# Antibody variants against a HicB-like antitoxin domain-containing protein

Target sequence: MKFKVMLEPSEEGGFTVFVPSLPGCISEGDTLEEALKNIREAIELYLEPVEDDYIVHDKVIVRELEL

Starting Fv, with heavy (H:) and light (L:) chains each numbered sequentially: VH: QVQLVQSGAEVKKPGASVKVSCKASGYISEFMVINWVRQAPGQGLEWMGWILLLRGSADYAQKVQGRVTMTADTSTSTAYMDLRSLRSDDTAVYYCARRDYAAVIVAMDVWGQGTTVTVSS VL: DIVMTQTPLSLSVTPGQPASISCKSSQSLDDDLFDNDLYWYLQKPGQPPQLLIYEISNRFSGVPDRFSGSGSGTDFTLKISRVEAEDVGIYYCMQEYLQPLTFGQGTKVEIK

A model of the two together, with the target as the first chain:
């Protein structure tokens, strides 16, 4: 899955980066390169699967509906 | 259904300034930018910069940095491109084009009709 | 700056024949997280540019299916399967992967 990002110049210098398709996924950087690195990391965290090492999910397939 | 309507043609002398307007009609999202692109006679397209229409934040191509200011009037949904210290090689058609980062298709999909700026002695 | 290089710069086509335009970028536009930012525009005589293809291969609304885009990395192609009189104009590729946004030099397509 790929994303469009919008870089807005910051008043303090640098950039604020938005991912409009991922609400709340915002990052900053002092340079263009840093801003892009930071938003890449933010996207990856945003999309990180819920940790489910305590969940038995398993390989349980809903086969009982076929009884 | 966004439309972009630009101001009329301008004739200027070297050293003067020009201010081109681009009025957007229709729905304006918080992620809509107006890009400015110029085209010298018989030449290709050159990006000059963009402005975030509702916030007024702008960024410029390095080639015009220091000579250009892009502003917006949110009450009229109008973007402006002010180019100073005009030279004869600034003679071009100047286009505005919207890109809406909140749209389904994120592209410069709506263009103004163009504004011819002629810089001559 | 990413330099976009188009070939040929001029193309004279018999109506109904195919046309192909190459666009090469000075660096890869591929990315595993960010959308491919390669676009094609047509500028008909006396008109502003109009969007044909977005994100390498997607036809914009109202664009006939005789237009197709393809490519990856640094190499991109616009094809017109059967050129018609209304296809006359100058075709530009454009990248939005990095600022400044840059266009190819343009390819003038004419009917002979």
């Amino acid at each position: 899955m790929k994303f469009k990002v919008m870089l807005e110049p910051s008043e303090e210098g640098g950039f604020t980066v938005f991912v409009p398709s991922l609400p709340g996924c915002i990052s900053e950087g002092d340079t263009l390169e840093e801003a892009l690195k930071n938003i890449r990391e933010a996207i990856e965290l945003y999309l990180e699967p819920v940790e489910d090492d305590y969940i038995v999910h398993d390989k349980v397939i809903v086969r009982e509906l076929e009884l | 259904q966004v439309q972009l309507v630009q101001s009329g043609a301008e004739v200027k002398k070297p050293g003067a300034s020009v201010k081109v307007s681009c009025k957007a009609s229709g729905y304006i999202s918080e992620f809509m930018v107006i890009n400015w692109v110029r085209q010298a006679p018989g030449q290709g397209l050159e990006w000059m910069g963009w402005i975030l229409l509702l916030r007024g934040s702008a960024d410029y191509a390095q080639k015009v940095q220091g000579r250009v200011t892009m502003t917006a009037d949110t009450s009229t949904s109008t973007a402006y491109m002010d180019l100073r210290s005009l030279r004869s090689d600034d003679t071009a058609v100047y286009y505005c084009a919207r890109r809406d980062y909140a749209a389904v298709i994120v592209a410069m999909d709506v263009w103004g009709q163009g504004t011819t700026v002629t810089v001559s002695s | 700056d990413i330099v976009m290089t188009q070939t040929p710069l001029s193309l004279s086509v018999t109506p109904g024949q195919p046309a192909s335009i190459s666009c090469k970028s000075s660096q890869s536009l591929d990315d595993d997280l960010f959308d491919n930012d390669l676009y094609w525009y047509l500028q008909k005589p006396g008109q502003p540019p109009q969007l044909l293809i977005y994100e390498i291969s997607n036809r914009f609304s109202g664009v006939p299916d005789r237009f197709s885009g393809s490519g990856s990395g640094t190499d991109f192609t616009l094809k017109i399967s059967r050129v018609e009189a209304e296809d006359v104009g100058i075709y530009y590729c454009m990248q939005e992967y990095l600022q400044p946004l840059t266009f190819g030099q343009g390819t003038k397509v004419e009917i002979k």

All structures and binding outcomes here were predicted, with no affinity measurements behind them.

## H: arginine 99 to methionine, L: glutamine 99 to asparagine

In the starting design, H:Arg99 in CDR-H3 lay near target Lys4, while L:Gln99 in CDR-L3 had no stable target contact. Replacing both was predicted to strengthen binding, and this variant became the running best.

Neither new residue touched the target consistently. Target Lys4 gained contacts with H:Tyr101, L:Asp35 and L:Asn36 but lost its salt bridge to L:Asp37. Relief of repulsion between positive charges was a plausible cause, though neither replacement was tested alone.

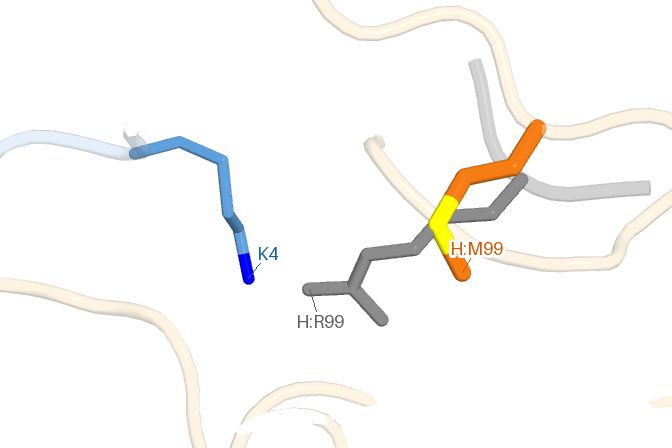
H: arginine 99 to methionine beside target Lys4, with the old side chain gray, the new one orange and the target blue. In every panel, a dashed line is a polar contact in that particular model; the discussion ignores those that don't recur across predictions.

## H: alanine 102 to valine, L: phenylalanine 34 to tryptophan

H:Ala102 in CDR-H3 grazed target Pro20, and L:Phe34 in CDR-L1 rested against target Val5, Leu36 and Ile39. Enlarging both greatly weakened predicted binding relative to the running best.

No reliable binding pose emerged. Tryptophan may have been too bulky for this hydrophobic patch, although valine could also have contributed.

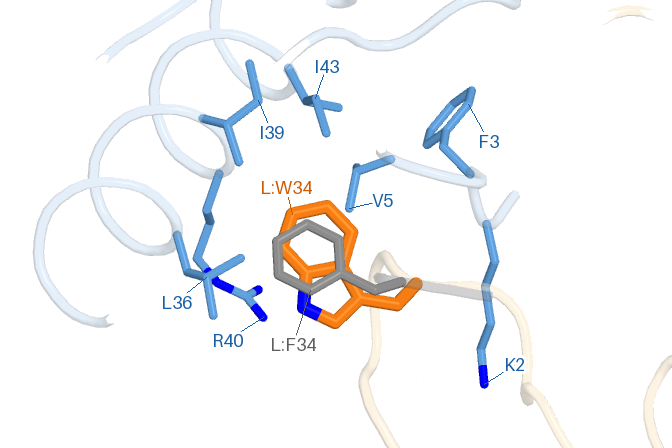
L: phenylalanine 34 to tryptophan near target Val5, Leu36 and Ile39.

## L: phenylalanine 34 to tyrosine, L: aspartate 35 to glutamate

L:Phe34 covered that same patch, while its neighbor L:Asp35 touched target Lys2 and made backbone hydrogen bonds with Phe3 and Lys4. This variant was predicted to bind far more weakly.

Its placement on the target was uncertain. A hydroxyl among nonpolar side chains, or a longer acid, might have disturbed the loop's backbone pairing.

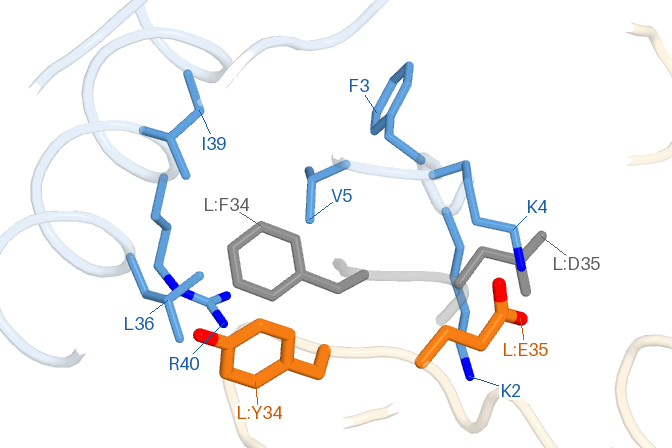
L: phenylalanine 34 to tyrosine and aspartate 35 to glutamate, overlaid on the earlier pose near target Phe3, Lys4 and Val5.

## H: leucine 52 to lysine, L: phenylalanine 34 to tryptophan

H:Leu52 in CDR-H2 lay against target Met6, and L:Phe34 against target Val5, Leu36 and Ile39. Predicted binding fell sharply with the two replacements.

The complex could not be modelled with confidence. Tryptophan's bulk was again suspect, but putting a charge beside methionine could also have been costly.

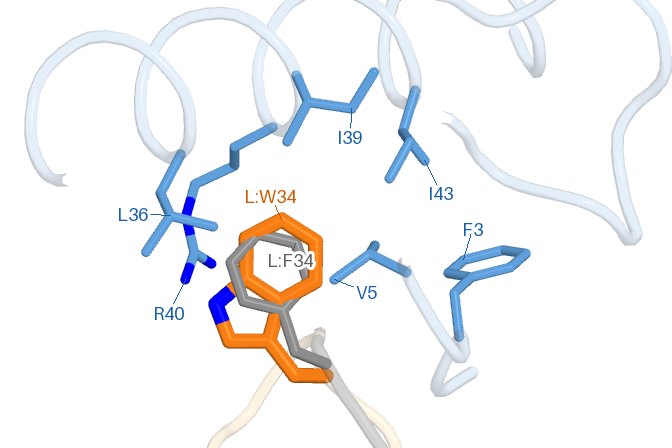
L: phenylalanine 34 to tryptophan among target Val5, Leu36, Ile39 and Arg40.

## H: valine 33 to glycine, H: alanine 58 to tyrosine

H:Val33 in CDR-H1 and H:Ala58 in CDR-H2 only brushed target Met6 and Pro9, respectively. Their replacement was predicted to weaken binding greatly.

There was no dependable pose, and such light contacts did not explain the loss. Glycine may have loosened its loop, or tyrosine crowded its surroundings.

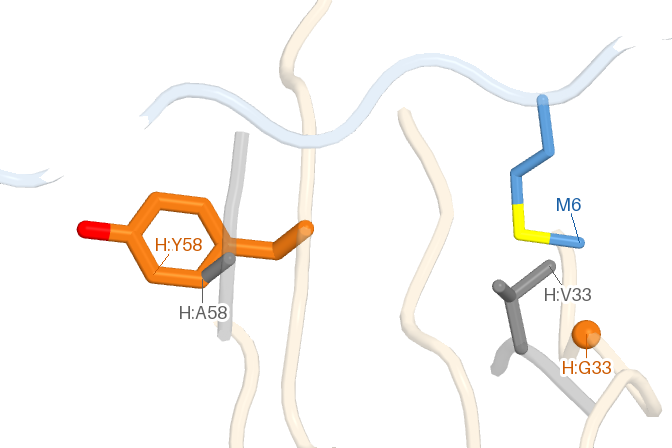
H: valine 33 to glycine and alanine 58 to tyrosine, with target Met6.

## L: aspartate 32 to asparagine, L: aspartate 37 to phenylalanine

Within CDR-L1, L:Asp32 formed a salt bridge with target Arg40, whereas L:Asp37 had no lasting contact in the running best. Without these acids, computed binding was much weaker.

The variant found no convincing pose. Less negative charge probably suited the target's basic Arg40 and Lys4 poorly.

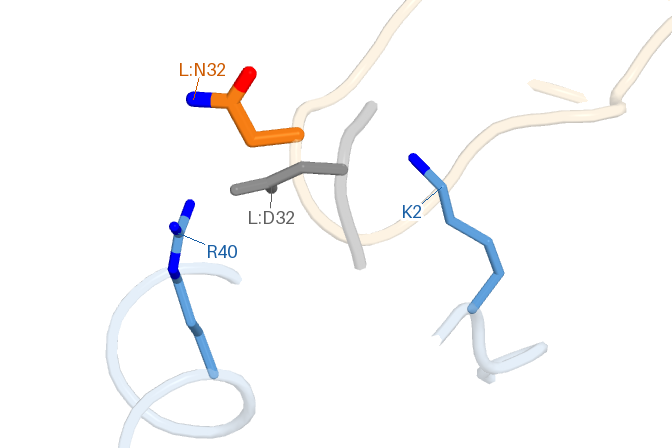
L: aspartate 32 to asparagine near target Lys2 and Arg40.

## L: leucine 33 to tyrosine, L: glutamate 55 to aspartate

L:Leu33 in CDR-L1 paired its backbone with target Phe3 and nestled among Phe3, Arg40 and Ile43. L:Glu55 in CDR-L2 formed a salt bridge with target Lys4. The replacements were predicted to weaken binding severely.

No trustworthy contacts could be assigned. Tyrosine may have fitted poorly against the target helix, and the shorter acid may have fallen short of the lysine.

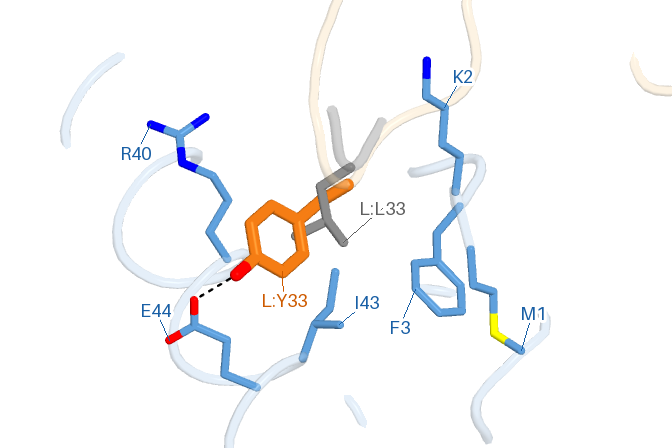
L: leucine 33 to tyrosine beside target Phe3, Arg40 and Ile43.

## L: phenylalanine 34 to isoleucine, L: tyrosine 97 to methionine

L:Phe34 contacted target Val5, Leu36 and Ile39, while L:Tyr97 in CDR-L3 had no regular target partner. Predicted binding strengthened, and both replacements entered the running best.

L:Ile34 kept only the Val5 contact, and L:Met97 made none. Target Lys4 regained its salt bridge with L:Asp37 and lost the one with L:Glu55, while L:Asn36 lost contacts. A smaller hydrophobic residue may have let CDR-L1 settle better, though methionine could have helped indirectly.

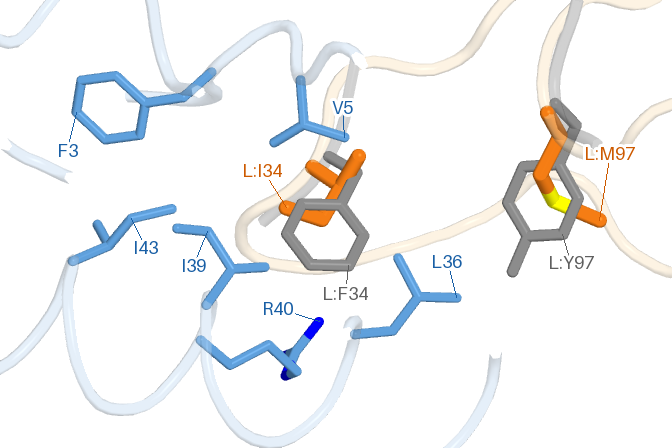
L: phenylalanine 34 to isoleucine and tyrosine 97 to methionine, with target Val5, Leu36 and Ile39.

## H: phenylalanine 31 to valine, H: serine 57 to histidine

H:Phe31 in CDR-H1 spanned target Met6, Phe18 and Pro20, and H:Ser57 in CDR-H2 hydrogen-bonded to target Glu8. The prediction was for much weaker binding than the running best.

The pose was unresolved. Valine was probably too short to cover the patch, and histidine may not have reproduced serine's hydrogen bond.

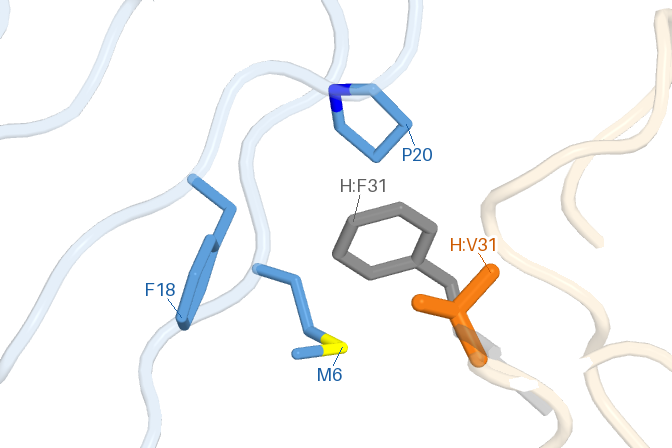
H: phenylalanine 31 to valine, overlaid on the earlier pose beside target Met6, Phe18 and Pro20.

## L: leucine 33 to isoleucine, L: methionine 97 to leucine

L:Leu33 touched target Phe3, Arg40 and Ile43, while L:Met97 had no persistent contact. These conservative replacements were predicted to weaken binding and were not kept.

L:Ile33 preserved the backbone bond to Phe3, but its packing shifted to Ile43 and Glu44. The contacts did not reveal which replacement was responsible.

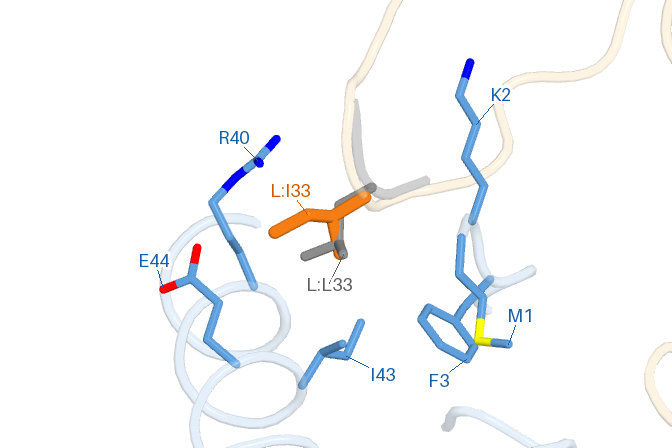
L: leucine 33 to isoleucine near target Phe3, Ile43 and Glu44.

## H: phenylalanine 31 to methionine, H: leucine 52 to isoleucine

Both original residues touched target Met6, with H:Phe31 also reaching Phe18 and Pro20. A large loss of binding was predicted.

H:Met31 retained only Met6, while H:Ile52 touched Met6 and Glu8. Together with the earlier valine variant, this suggested that the aromatic ring's reach mattered, although neither variant isolated it.

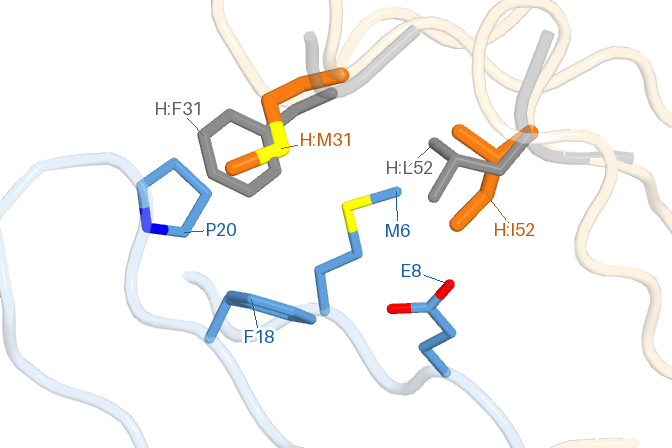
H: phenylalanine 31 to methionine and leucine 52 to isoleucine, with target Met6, Glu8, Phe18 and Pro20.

## H: alanine 58 to asparagine, H: tyrosine 101 to tryptophan

H:Ala58 skimmed target Pro9, and H:Tyr101 in CDR-H3 lay along target Lys4, Val5 and Met6. The pair of replacements was expected to weaken binding greatly.

No well-defined complex resulted. The larger ring may not have fitted along the target chain, but both variants that enlarged H:Ala58 fared badly, so either site could have been responsible.

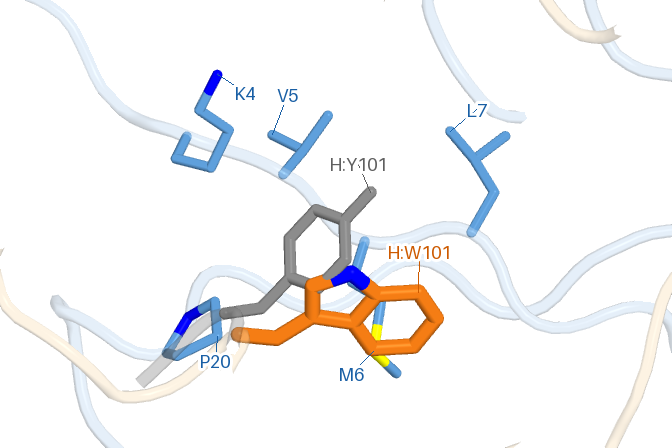
H: tyrosine 101 to tryptophan, overlaid on the earlier pose along target Lys4, Val5 and Met6.

## L: leucine 33 to isoleucine, L: proline 100 to lysine

L:Leu33 sat among target Phe3, Arg40 and Ile43, and L:Pro100 in CDR-L3 had no sustained contact. This combination was predicted to strengthen binding and became the running best.

L:Ile33 kept the Phe3 backbone bond and Ile43 contact, while L:Lys100 did not engage the target. L:Leu98 gained target Leu7, L:Ile34 gained Arg40, H:Trp50 moved from Pro9 to Met6, and H:Tyr101 lost Val5. Because L:Ile33 had also appeared in a losing variant, replacing proline seemed the likelier benefit, perhaps by letting CDR-L3 rearrange.

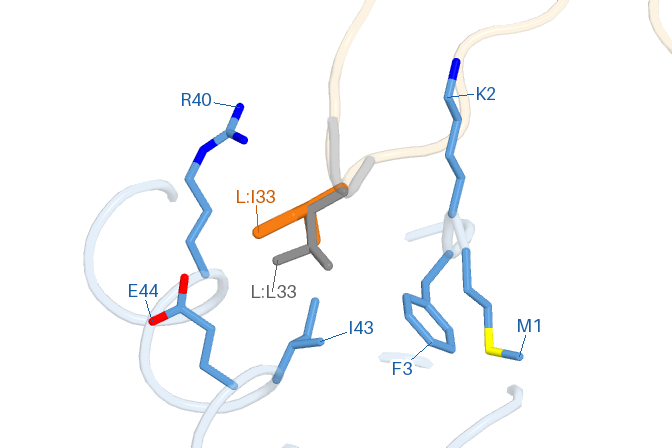
L: leucine 33 to isoleucine beside target Phe3, Arg40 and Ile43.

## H: leucine 52 to tryptophan, L: glutamate 96 to histidine

In the new running best, H:Leu52 touched target Met6 and Glu8, and L:Glu96 in CDR-L3 formed a salt bridge with target Lys4. Replacing them weakened modelled binding.

H:Trp52 added target Phe18, but L:His96 scarcely reached Lys4. Losing that salt bridge may have outweighed the extra packing, even though L:Asp35 formed another with the same lysine.

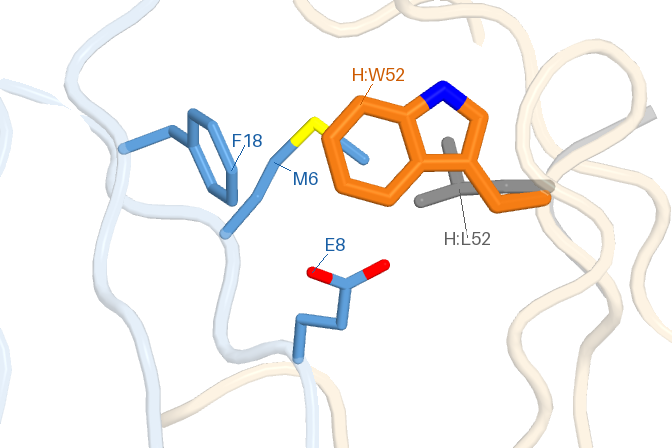
H: leucine 52 to tryptophan near target Met6, Glu8 and Phe18.

## L: isoleucine 33 to tyrosine, L: aspartate 37 to lysine

L:Ile33 contacted target Ile43 and the Phe3 backbone, while L:Asp37 paired with the charge of target Lys4. Binding was predicted to become far weaker.

L:Tyr33 kept those contacts, reached Arg40 and hydrogen-bonded to Glu44. However, Arg40 lost its L:Asp32 salt bridge and L:Ile34 contact, and L:Lys37 lay against Lys4. Charge repulsion and the disturbance around Arg40 probably cost more than tyrosine added.

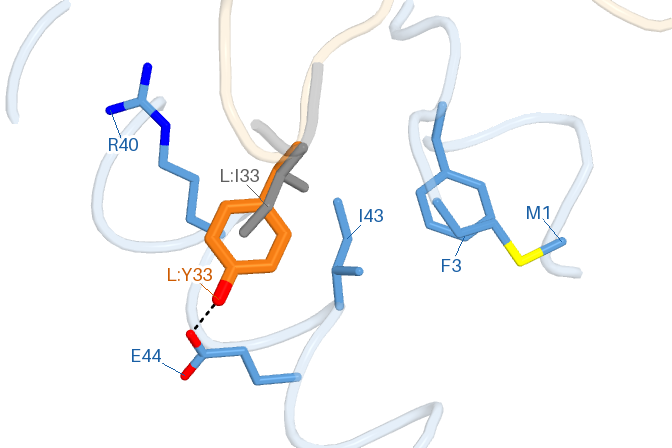
L: isoleucine 33 to tyrosine among target Phe3, Arg40, Ile43 and Glu44.

## H: leucine 52 to valine, L: asparagine 99 to isoleucine

H:Leu52 rested on target Met6 and Glu8. L:Asn99 by now touched Met6 and hydrogen-bonded to the target backbone at Val5 and Leu7. The replacements were predicted to weaken binding, leaving the running best unchanged.

H:Val52 kept leucine's partners, and H:Trp50 shifted from Met6 to Glu8 and Pro9. L:Ile99 touched Met6 and Leu7, but its nonpolar side chain could not supply the hydrogen bonds, a likely source of the loss.

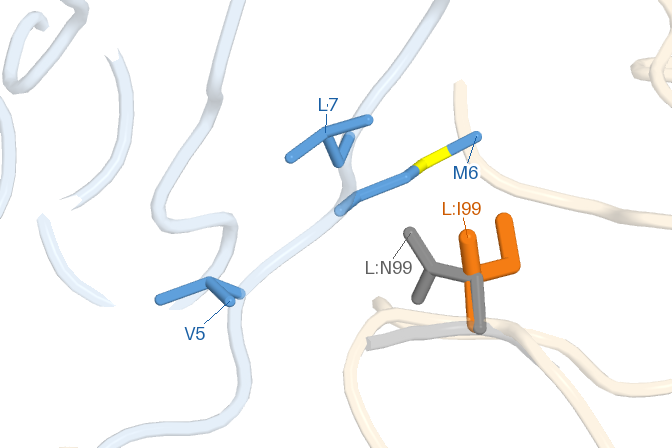
L: asparagine 99 to isoleucine along target Val5, Met6 and Leu7.

## The overall best and what the predictions favored

The overall best carried H:Met99, L:Ile33, L:Ile34, L:Met97, L:Asn99 and L:Lys100, and was predicted to bind far more strongly than the start.

Its sequence: VH: QVQLVQSGAEVKKPGASVKVSCKASGYISEFMVINWVRQAPGQGLEWMGWILLLRGSADYAQKVQGRVTMTADTSTSTAYMDLRSLRSDDTAVYYCARMDYAAVIVAMDVWGQGTTVTVSS VL: DIVMTQTPLSLSVTPGQPASISCKSSQSLDDDIIDNDLYWYLQKPGQPPQLLIYEISNRFSGVPDRFSGSGSGTDFTLKISRVEAEDVGIYYCMQEMLNKLTFGQGTKVEIK

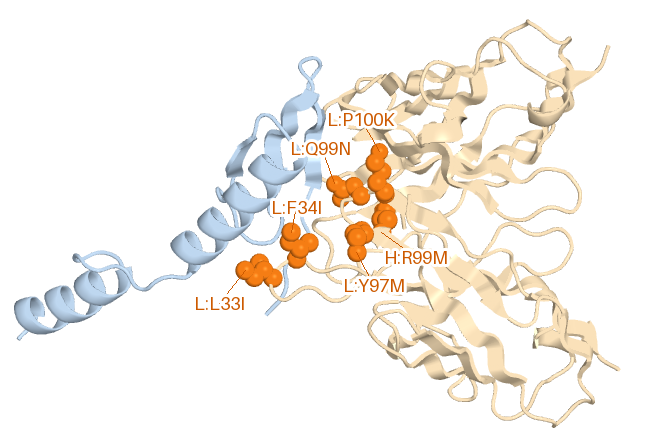
The final complex, with the target pale blue, the binder pale orange and side chains that differ from the start as orange spheres.

Because replacements came in pairs, preferences at single positions remained inferences. The predictions favored acids facing the target's basic residues: L:Asp31 and L:Asp32 at Arg40, and L:Asp37 and L:Glu96 at Lys4, with neutral H:Met99 replacing a nearby positive charge. They also favored hydrogen bonds along the target backbone, from the main chain of L:Ile33 and L:Asp35 and from the small polar L:Asn99.

The preferred packing placed aromatic H:Phe31 across target Met6, Phe18 and Pro20, with H:Leu52 and H:Tyr101 also against Met6, while H:Arg55 and H:Ser57 held Glu8. Toward the target helix, compact aliphatic residues such as L:Ile33 and L:Ile34 fared best. The predictions argued against tyrosine at either of those positions, tryptophan in place of L:Ile34, enlarging H:Ala58, positive charge beside target Lys4, and trading salt bridges or hydrogen bonds for extra packing.